# Refining a minibinder against a Deltaproteobacteria cysteine-rich domain-containing protein

The target is a cysteine-rich domain-containing protein from a Deltaproteobacteria bacterium.

Target sequence: MFKEAGVSHIVTSDPHSFYSFTHEYPEWGNRVRVQHYAQFINDLIRDGKLTLRSEMKKRVTYHDPCYLGRHSGVFEEPRELIGQIPGVDLVEMENAKEDSNCCGMGGGRMWMEPPKGLLSSQVIAEKRVEQALDTKAEVLLTACPFCNITLSDAIKSMEKEGSIKVMDITELICSSLQ

Starting binder: SMARVMRRAILESGEPIVFIPPEDQLEVQRALEDGAAVVPVPADPARPEPIDALARRVVRRFEAVLRRRRQ

Predicted structure:
Amino acid sequence: MFKEAGVSHIVTSDPHSFYSFTHEYPEWGNRVRVQHYAQFINDLIRDGKLTLRSEMKKRVTYHDPCYLGRHSGVFEEPRELIGQIPGVDLVEMENAKEDSNCCGMGGGRMWMEPPKGLLSSQVIAEKRVEQALDTKAEVLLTACPFCNITLSDAIKSMEKEGSIKVMDITELICSSLQ
Amino acid sequence: SMARVMRRAILESGEPIVFIPPEDQLEVQRALEDGAAVVPVPADPARPEPIDALARRVVRRFEAVLRRRRQ
Repeated sequence: MFKEAGVSHIVTSDPHSFYSFTHEYPEWGNRVRVQHYAQFINDLIRDGKLTLRSEMKKRVTYHDPCYLGRHSGVFEEPRELIGQIPGVDLVEMENAKEDSNCCGMGGGRMWMEPPKGLLSSQVIAEKRVEQALDTKAEVLLTACPFCNITLSDAIKSMEKEGSIKVMDITELICSSLQ
Repeated sequence: SMARVMRRAILESGEPIVFIPPEDQLEVQRALEDGAAVVPVPADPARPEPIDALARRVVRRFEAVLRRRRQ
């Protein structure tokens, strides 16, 4: 299908689409390059095709979206990308690697039975925000629109909007592109 | 914000890219459609569709872009 139409390179903004194209369509997917935006932008910077110039003096932490991290094995490229932003100080949360759970959204619902109740989703997101607050970061970065919504909602319900803000990595990059 | 970064990145890549933005961000879609080498195919993760439906939308949109460029 994609090859016959001349589609050769797909870039996604969300980890669920990334996972779906890389794992649910394997027979055609090995002829079409599929990247999450974090991989795509990171490649361009490494190749010298995109330069981040303006310094962003911010202490940040990063939440691994489950469909990019645990389900797809993509951990390093988002961190490399964040590290390319001049002046950014990336501090890891204690449970950043394989112990990084979903943001509490239904990311796990597609592969597992639902959690015990709706409160477990909010509790998961609030625990993640607590971990982010413990780093003293001013920005909680993610690479997933669902994680952004869910973690932002958790910050509001914890009344911590003045302490930390959720951002997509591209929002920080936009400020540095000048 | 994402639209500005992705438009810049796709132009600098120098190749045609199918980009799948969040569907709920119309400004992203508009910024990417204005004659760049990008083929936007919005997808809403809150309302997932079967993967073959998304794949067919990608093919239809890409073929439409190629037809315009041949003319």

All structures and binding effects described here come from computed models of the complex, not from measurements.

## Round 1: Binder Met2 and Ala46

With arginine in place of Met2 and asparagine in place of Ala46, much of the predicted affinity is lost. Met2, in the first helix, lies against target Ser13 and Thr170, while loop residue Ala46 grazes target Phe146. The variant has no reliable docked position, so neither substitution can be singled out. The starting design remains the current lead.

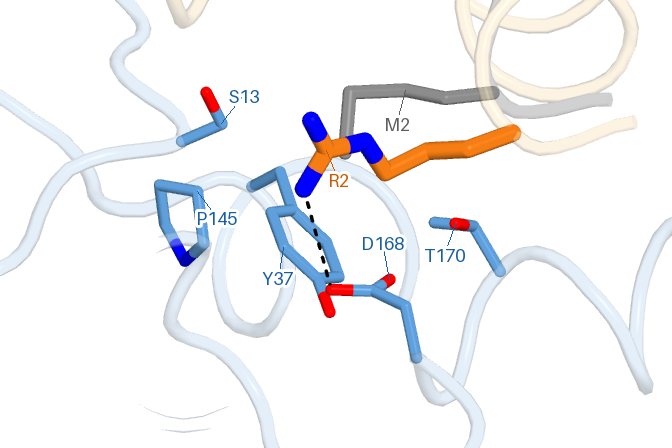
Arginine in place of binder Met2 near target Ser13, Tyr37 and Thr170, with the old side chain gray, the new one orange and target residues blue. Dashes in these pictures mark polar contacts in a single prediction; the text goes by what most predictions agree on, which may be fewer bonds.

## Round 2: Binder Phe62

The variant with tyrosine in place of Phe62 is predicted to bind more tightly and becomes the current lead. In the third helix, phenylalanine rests on target Ala5, Gly6 and Val7, yet tyrosine makes no consistent contact here. The binder shifts, bringing its Met2 against target Tyr37 and its Gln25 against target Asp14 and Phe146, while some third-helix contacts lapse. The gain may come from this reseating.

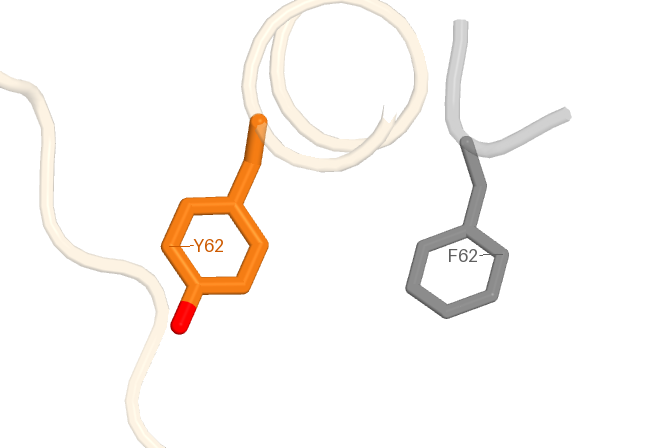
Tyrosine in place of binder Phe62, with the old binder superposed on the new pose.

## Round 3: Binder Glu63

Arginine in place of Glu63 sharply decreases predicted affinity and is not kept. The glutamate has no stable partner, whereas arginine meets target Glu171 and Cys174, but in a different binding mode. The charge reversal may favor a poorer docking arrangement.

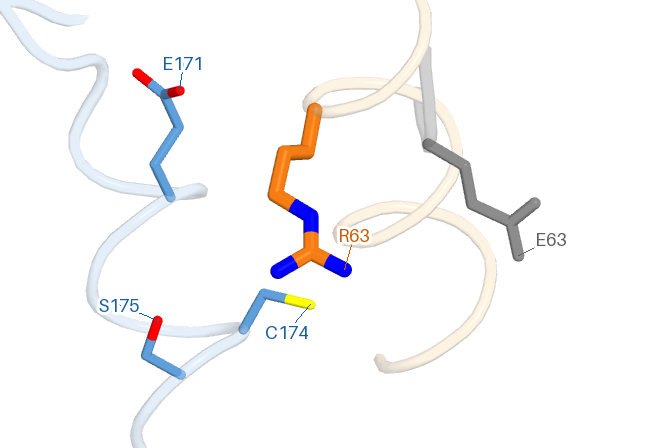
Arginine in place of binder Glu63 near target Glu171 and Cys174, with the old binder superposed on the new pose.

## Round 4: Binder Gly35

Leucine in place of Gly35 costs predicted affinity, so the glycine stays. Leucine reaches target Trp28 from a loop position that had no regular contact. That added packing does not explain the loss; perhaps the loop needs a backbone geometry that glycine adopts more easily.

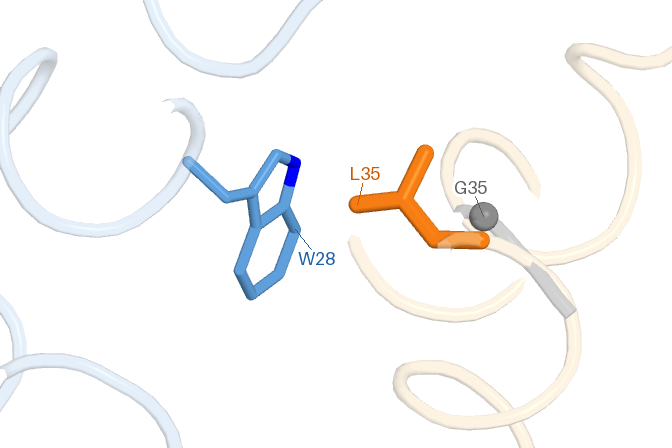
Leucine in place of binder Gly35, beside target Trp28.

## Round 5: Binder Glu15

With serine in place of Glu15, the modelled complex is far weaker than the current lead's, and the variant is dropped. The loop glutamate hydrogen-bonds to target His9, which the shorter serine does not engage. The binder also moves, losing the hydrogen bond from its Gln29 to target Ser20 and packing on target Asp14 and Tyr25. This wider disturbance may matter more than the His9 bond.

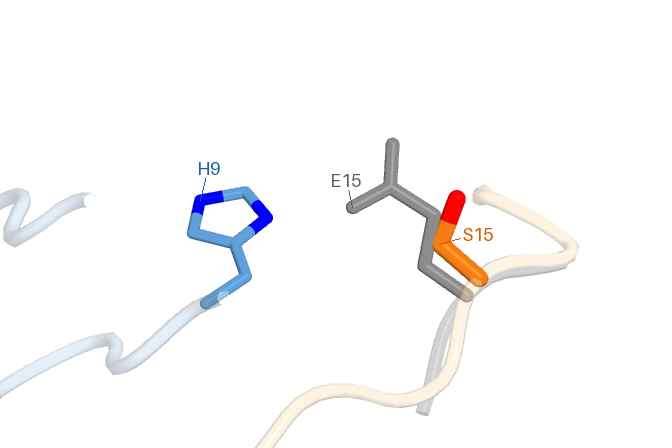
Serine in place of binder Glu15, with target His9.

## Round 6: Binder Ser13

Threonine in place of Ser13 greatly decreases predicted affinity and is set aside. The serine, in the first helix, sits against target Phe40 and Leu44, and with threonine no dependable complex emerges. A beta-branched side chain may crowd this spot, and it is also less comfortable in a helix.

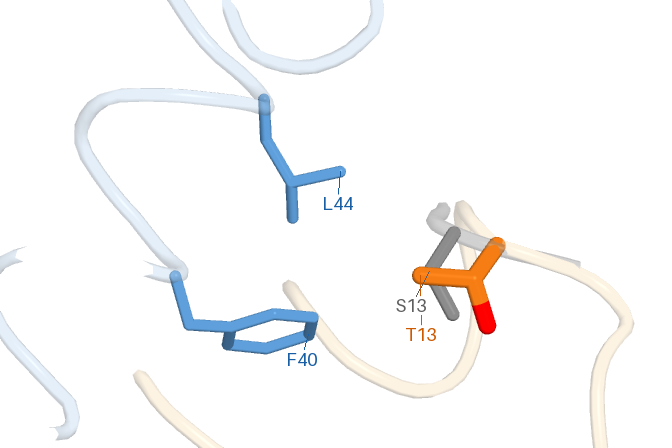
Threonine in place of binder Ser13, with target Phe40 and Leu44.

## Round 7: Binder Arg8 and Ala36

Leucine in place of Arg8, with valine in place of Ala36, brings a large predicted loss, leaving the current lead unchanged. First-helix Arg8 only brushes target Leu50 and Leu177, and loop residue Ala36 rests on target Tyr25. Both replacements are hydrophobic, as those partners largely are, but the variant's placement is too uncertain to show what goes awry.

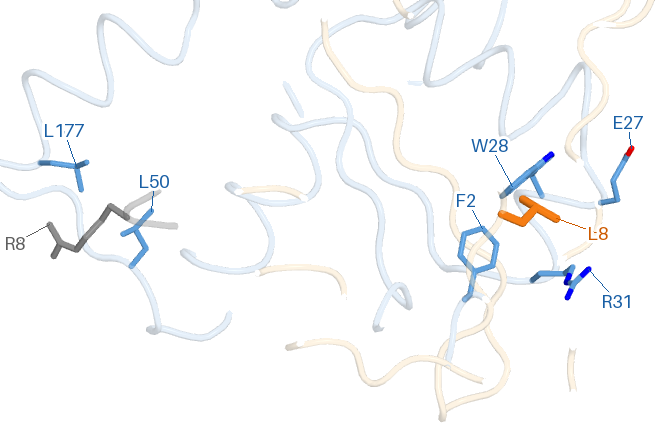
Leucine in place of binder Arg8, with the variant superposed on the earlier pose and target residues including Trp28, Leu50 and Leu177.

## Round 8: Binder Ser1 and Ser13

The variant with histidine in place of Ser1 and aspartate in place of Ser13 is predicted to bind much less tightly and is discarded. Position 1 leaves target Glu171 and Cys174, and position 13 leaves target Phe40 and Leu44. The binder shifts, and its Met2 loses target Ser13, Tyr37 and Thr170. A carboxylate plausibly suits that hydrophobic patch poorly, although the histidine may share responsibility.

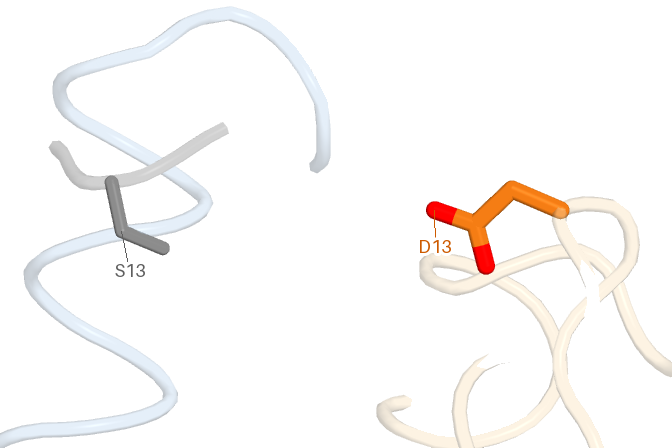
Aspartate in place of binder Ser13, with the old binder superposed on the new pose.

## Round 9: Binder Glu12 and Leu54

Arginine in place of Glu12 and methionine in place of Leu54 together decrease predicted affinity, and neither is retained. Position 12 skims target Lys49 and Leu50 either way, while third-helix position 54 loses its packing on target Trp28. New contacts from binder Ala37 and Val39 to target Met1 apparently do not compensate. Either the lost packing or a positive charge beside Lys49 could be responsible.

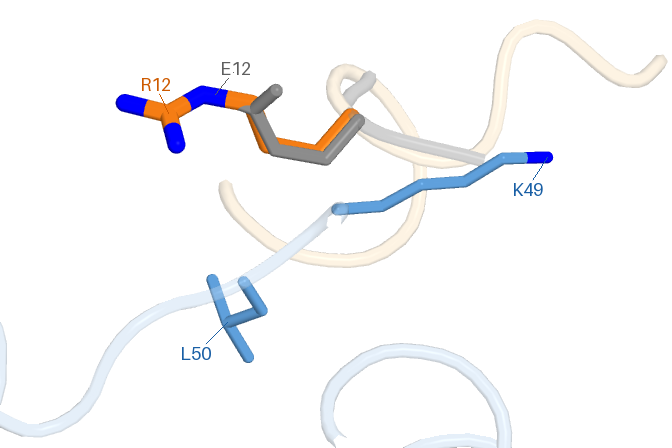
Arginine in place of binder Glu12, with target Lys49 and Leu50.

## Round 10: Binder Val39 and Ala55

Predicted affinity falls steeply with isoleucine in place of Val39 and valine in place of Ala55, so the current lead stands. Val39, on the second strand, has no lasting target contact, but third-helix Ala55 fits against target Phe2 and Trp28. The variant docks unconvincingly. Crowding of those rings is a reasonable suspicion, though the paired substitutions cannot establish it.

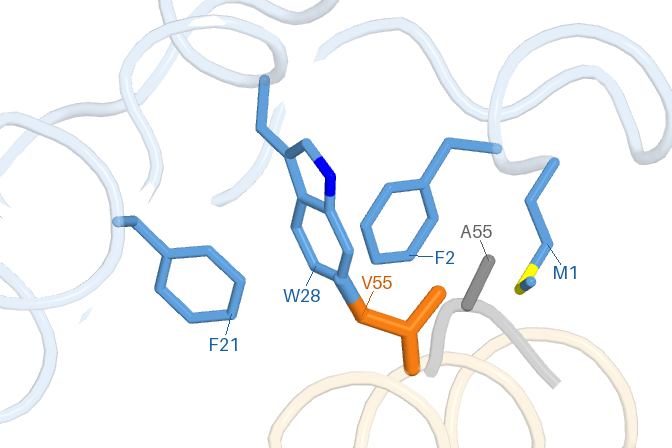
Valine in place of binder Ala55, with target Phe2, Phe21 and Trp28.

## Round 11: Binder Ala9 and Val39

With glycine in place of Ala9 and glutamate in place of Val39, the variant is expected to bind far less tightly and goes no further. Ala9's contact with target Phe40 disappears, position 39 still has no steady partner, and the binder docks differently. Glycine could loosen the first helix, or glutamate could unsettle the second strand.

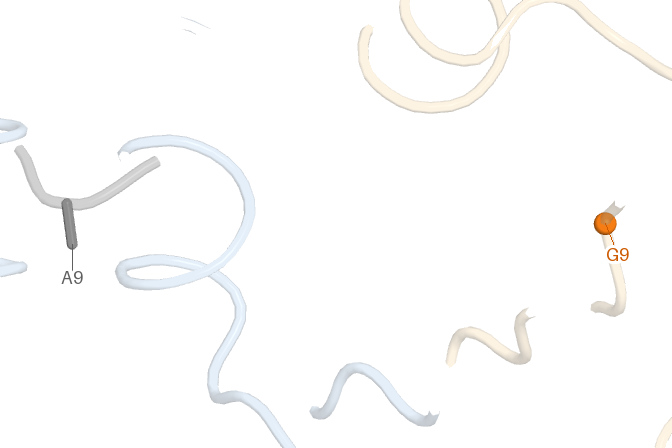
Glycine in place of binder Ala9, with the old binder superposed on the new pose.

## Round 12: Binder Ile17

Valine in place of Ile17 leaves predicted affinity essentially unaltered, and isoleucine is retained. Both residues pack from the first strand onto target His9, Val11 and Phe40. Both are hydrophobic, beta-branched and suited to strands, so isoleucine's extra carbon appears dispensable.

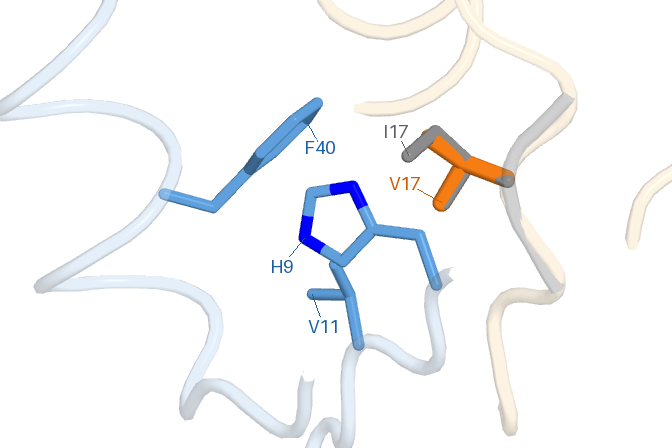
Valine in place of binder Ile17, with target His9, Val11 and Phe40.

## Round 13: Binder Ile20 and Ala55

Valine in place of Ile20, with arginine in place of Ala55, causes a large loss of predicted affinity and is not adopted. First-strand position 20 keeps its backbone hydrogen bonds to target Val11 and Ser13 and its packing on Thr12, but no longer reaches Ile10 or Phe21. Arginine gives up alanine's contacts with target Phe2 and Trp28, and the binder shifts. As in round 10, position 55 may lack room, but the shortened strand residue could also contribute.

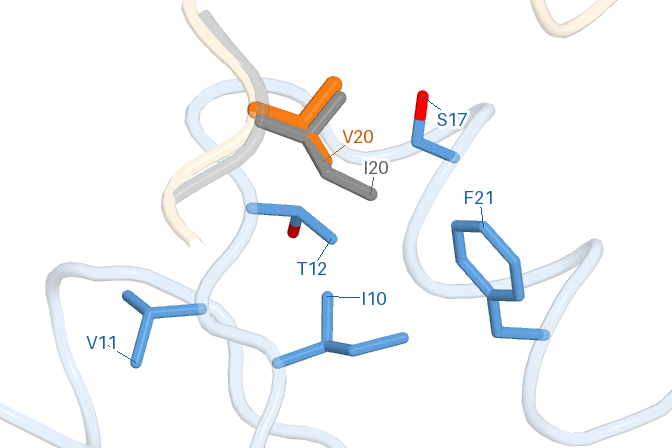
Valine in place of binder Ile20, with target Ile10, Thr12 and Phe21.

## Round 14: Binder Glu12 and Pro21

The variant with alanine in place of Glu12 and methionine in place of Pro21 is predicted to bind more tightly and becomes the current lead. Alanine settles against target Lys49, which glutamate only skimmed, while first-strand position 21 still just grazes target Ser13. The binder shifts, trading some contacts for packing of its Arg8 on target Leu177 and its Ile51 on target Ser20 and Phe21. A small residue at 12 may let the helix sit closer, but the credit cannot be divided.

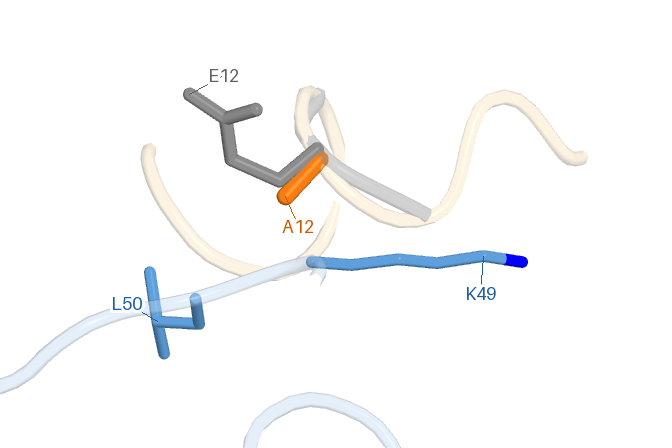
Alanine in place of binder Glu12, with target Lys49 and Leu50.

## Round 15: Binder Ala37 and Ala43

Proline in place of Ala37 and isoleucine in place of Ala43 increase predicted affinity, and both carry forward. Loop position 37 remains without a regular partner, while second-strand position 43 now reaches target Asp14. Nearby, binder Pro45 gains target Pro145 and Ile149, and binder Pro48 gains target Phe146. This broader hydrophobic contact may underlie the gain, though proline could also help by stiffening its loop.

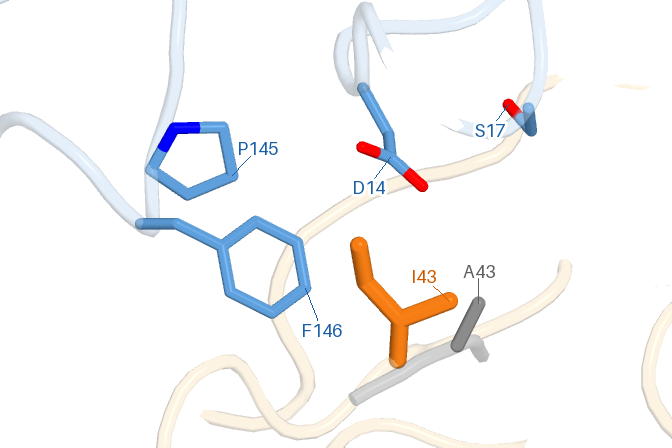
Isoleucine in place of binder Ala43, with target Asp14, Pro145 and Phe146.

## Round 16: Binder Glu23

With proline in place of Glu23, predicted affinity is neither appreciably gained nor lost, and glutamate stays. Neither loop residue engages the target consistently. Binder Val5, Pro45 and Pro48 lose touch with target Leu177, Pro145 and Phe146, respectively, suggesting that these particular contacts are individually modest.

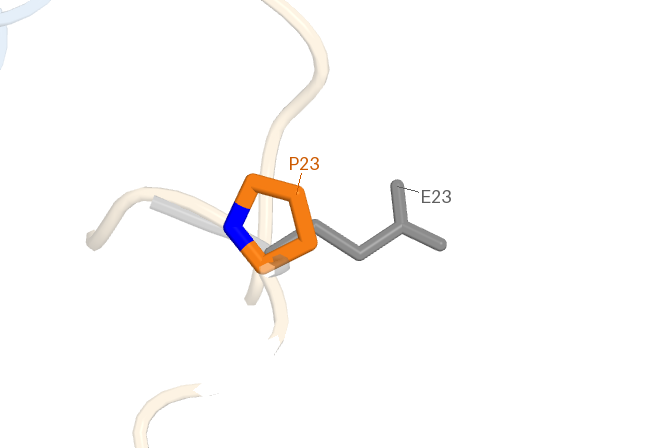
Proline in place of binder Glu23.

## Round 17: Binder Pro40

The variant with valine in place of Pro40 forms a tighter modelled complex and becomes the current lead. The contacts do not explain this: neither residue holds onto the target, and binder Glu15 even loses its hydrogen bond to target His9, so that bond seems inessential. Valine may simply suit the second strand better than proline does.

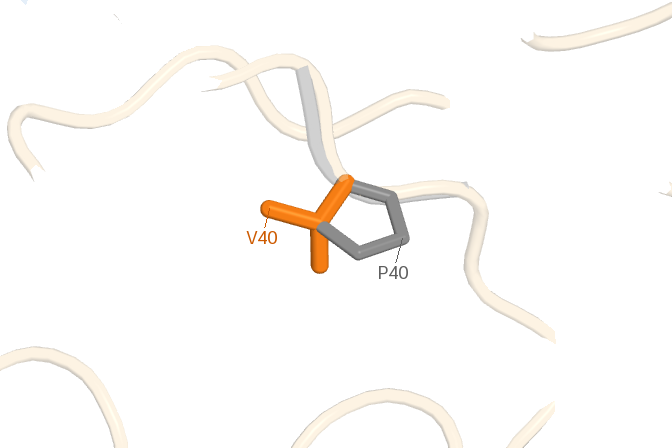
Valine in place of binder Pro40.

## Round 18: Binder Val18

Proline in place of Val18 decreases predicted affinity, so valine is kept. In the first strand, valine packs on target Val7 and Ile10 and pairs with the backbone of target His9 and Val11. Proline keeps only the Val11 bond. It has no amide hydrogen to donate, which probably frays the pairing between the two proteins' strands.

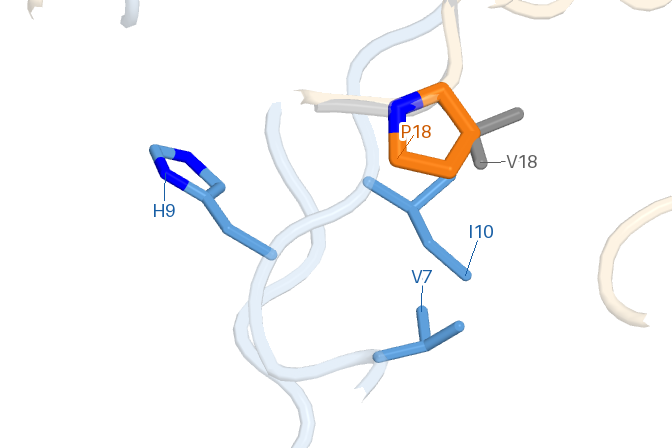
Proline in place of binder Val18, with target Val7, His9 and Ile10.

## The resulting design

The best design overall comes from round 17. It carries Ala12, Met21, Pro37, Val40, Ile43 and Tyr62, and is predicted to bind far better than the start, with a confidently modelled interface.

Final binder: SMARVMRRAILASGEPIVFIMPEDQLEVQRALEDGAPVVVVPIDPARPEPIDALARRVVRRYEAVLRRRRQ

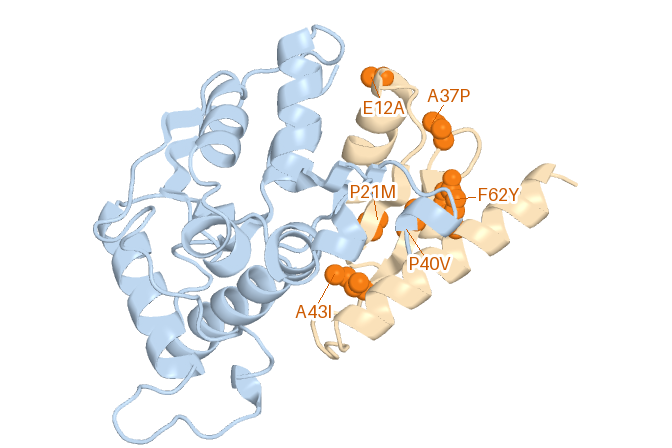
The whole final complex, with the target pale blue, the binder pale orange and side chains that differ from the start as orange spheres.

## What this target wants from a binder

The predictions favor a binder strand paired with the target's His9 to Ser13 stretch. Binder positions 18 and 20 supply the backbone hydrogen bonds, and positions 17 to 20 carry hydrophobic side chains. Valine serves as well as isoleucine at 17, but proline is disfavored at 18.

In the first helix, the models favor hydrophobic Met2, Val5, Met6 and Ile10 against the target surface formed by Tyr37, Phe40, Ile41, Thr170, Ile173 and Cys174. Small residues fit at binder positions 9, 12 and 13, and even threonine is poorly tolerated at 13.

The third helix covers target Phe2, Phe21 and Trp28 with hydrophobic Ile51, Leu54, Ala55, Val58 and Val59. Both variants that enlarge position 55 fare badly, though each carries another substitution. Binder Tyr62 ends up packing on target Ala5 to Val7 and hydrogen-bonding to the Gly6 backbone. Binder Ile43, Pro45 and Pro48 extend the interface over target Asp14, Pro145, Phe146 and Ile149.

Away from the core contacts, the predictions favor valine over proline at binder position 40, and disfavor serine at 15, leucine at 35 and arginine at 63. The last two each add contacts yet lower predicted affinity, so a new contact appears useful only when the rest of the binder still fits.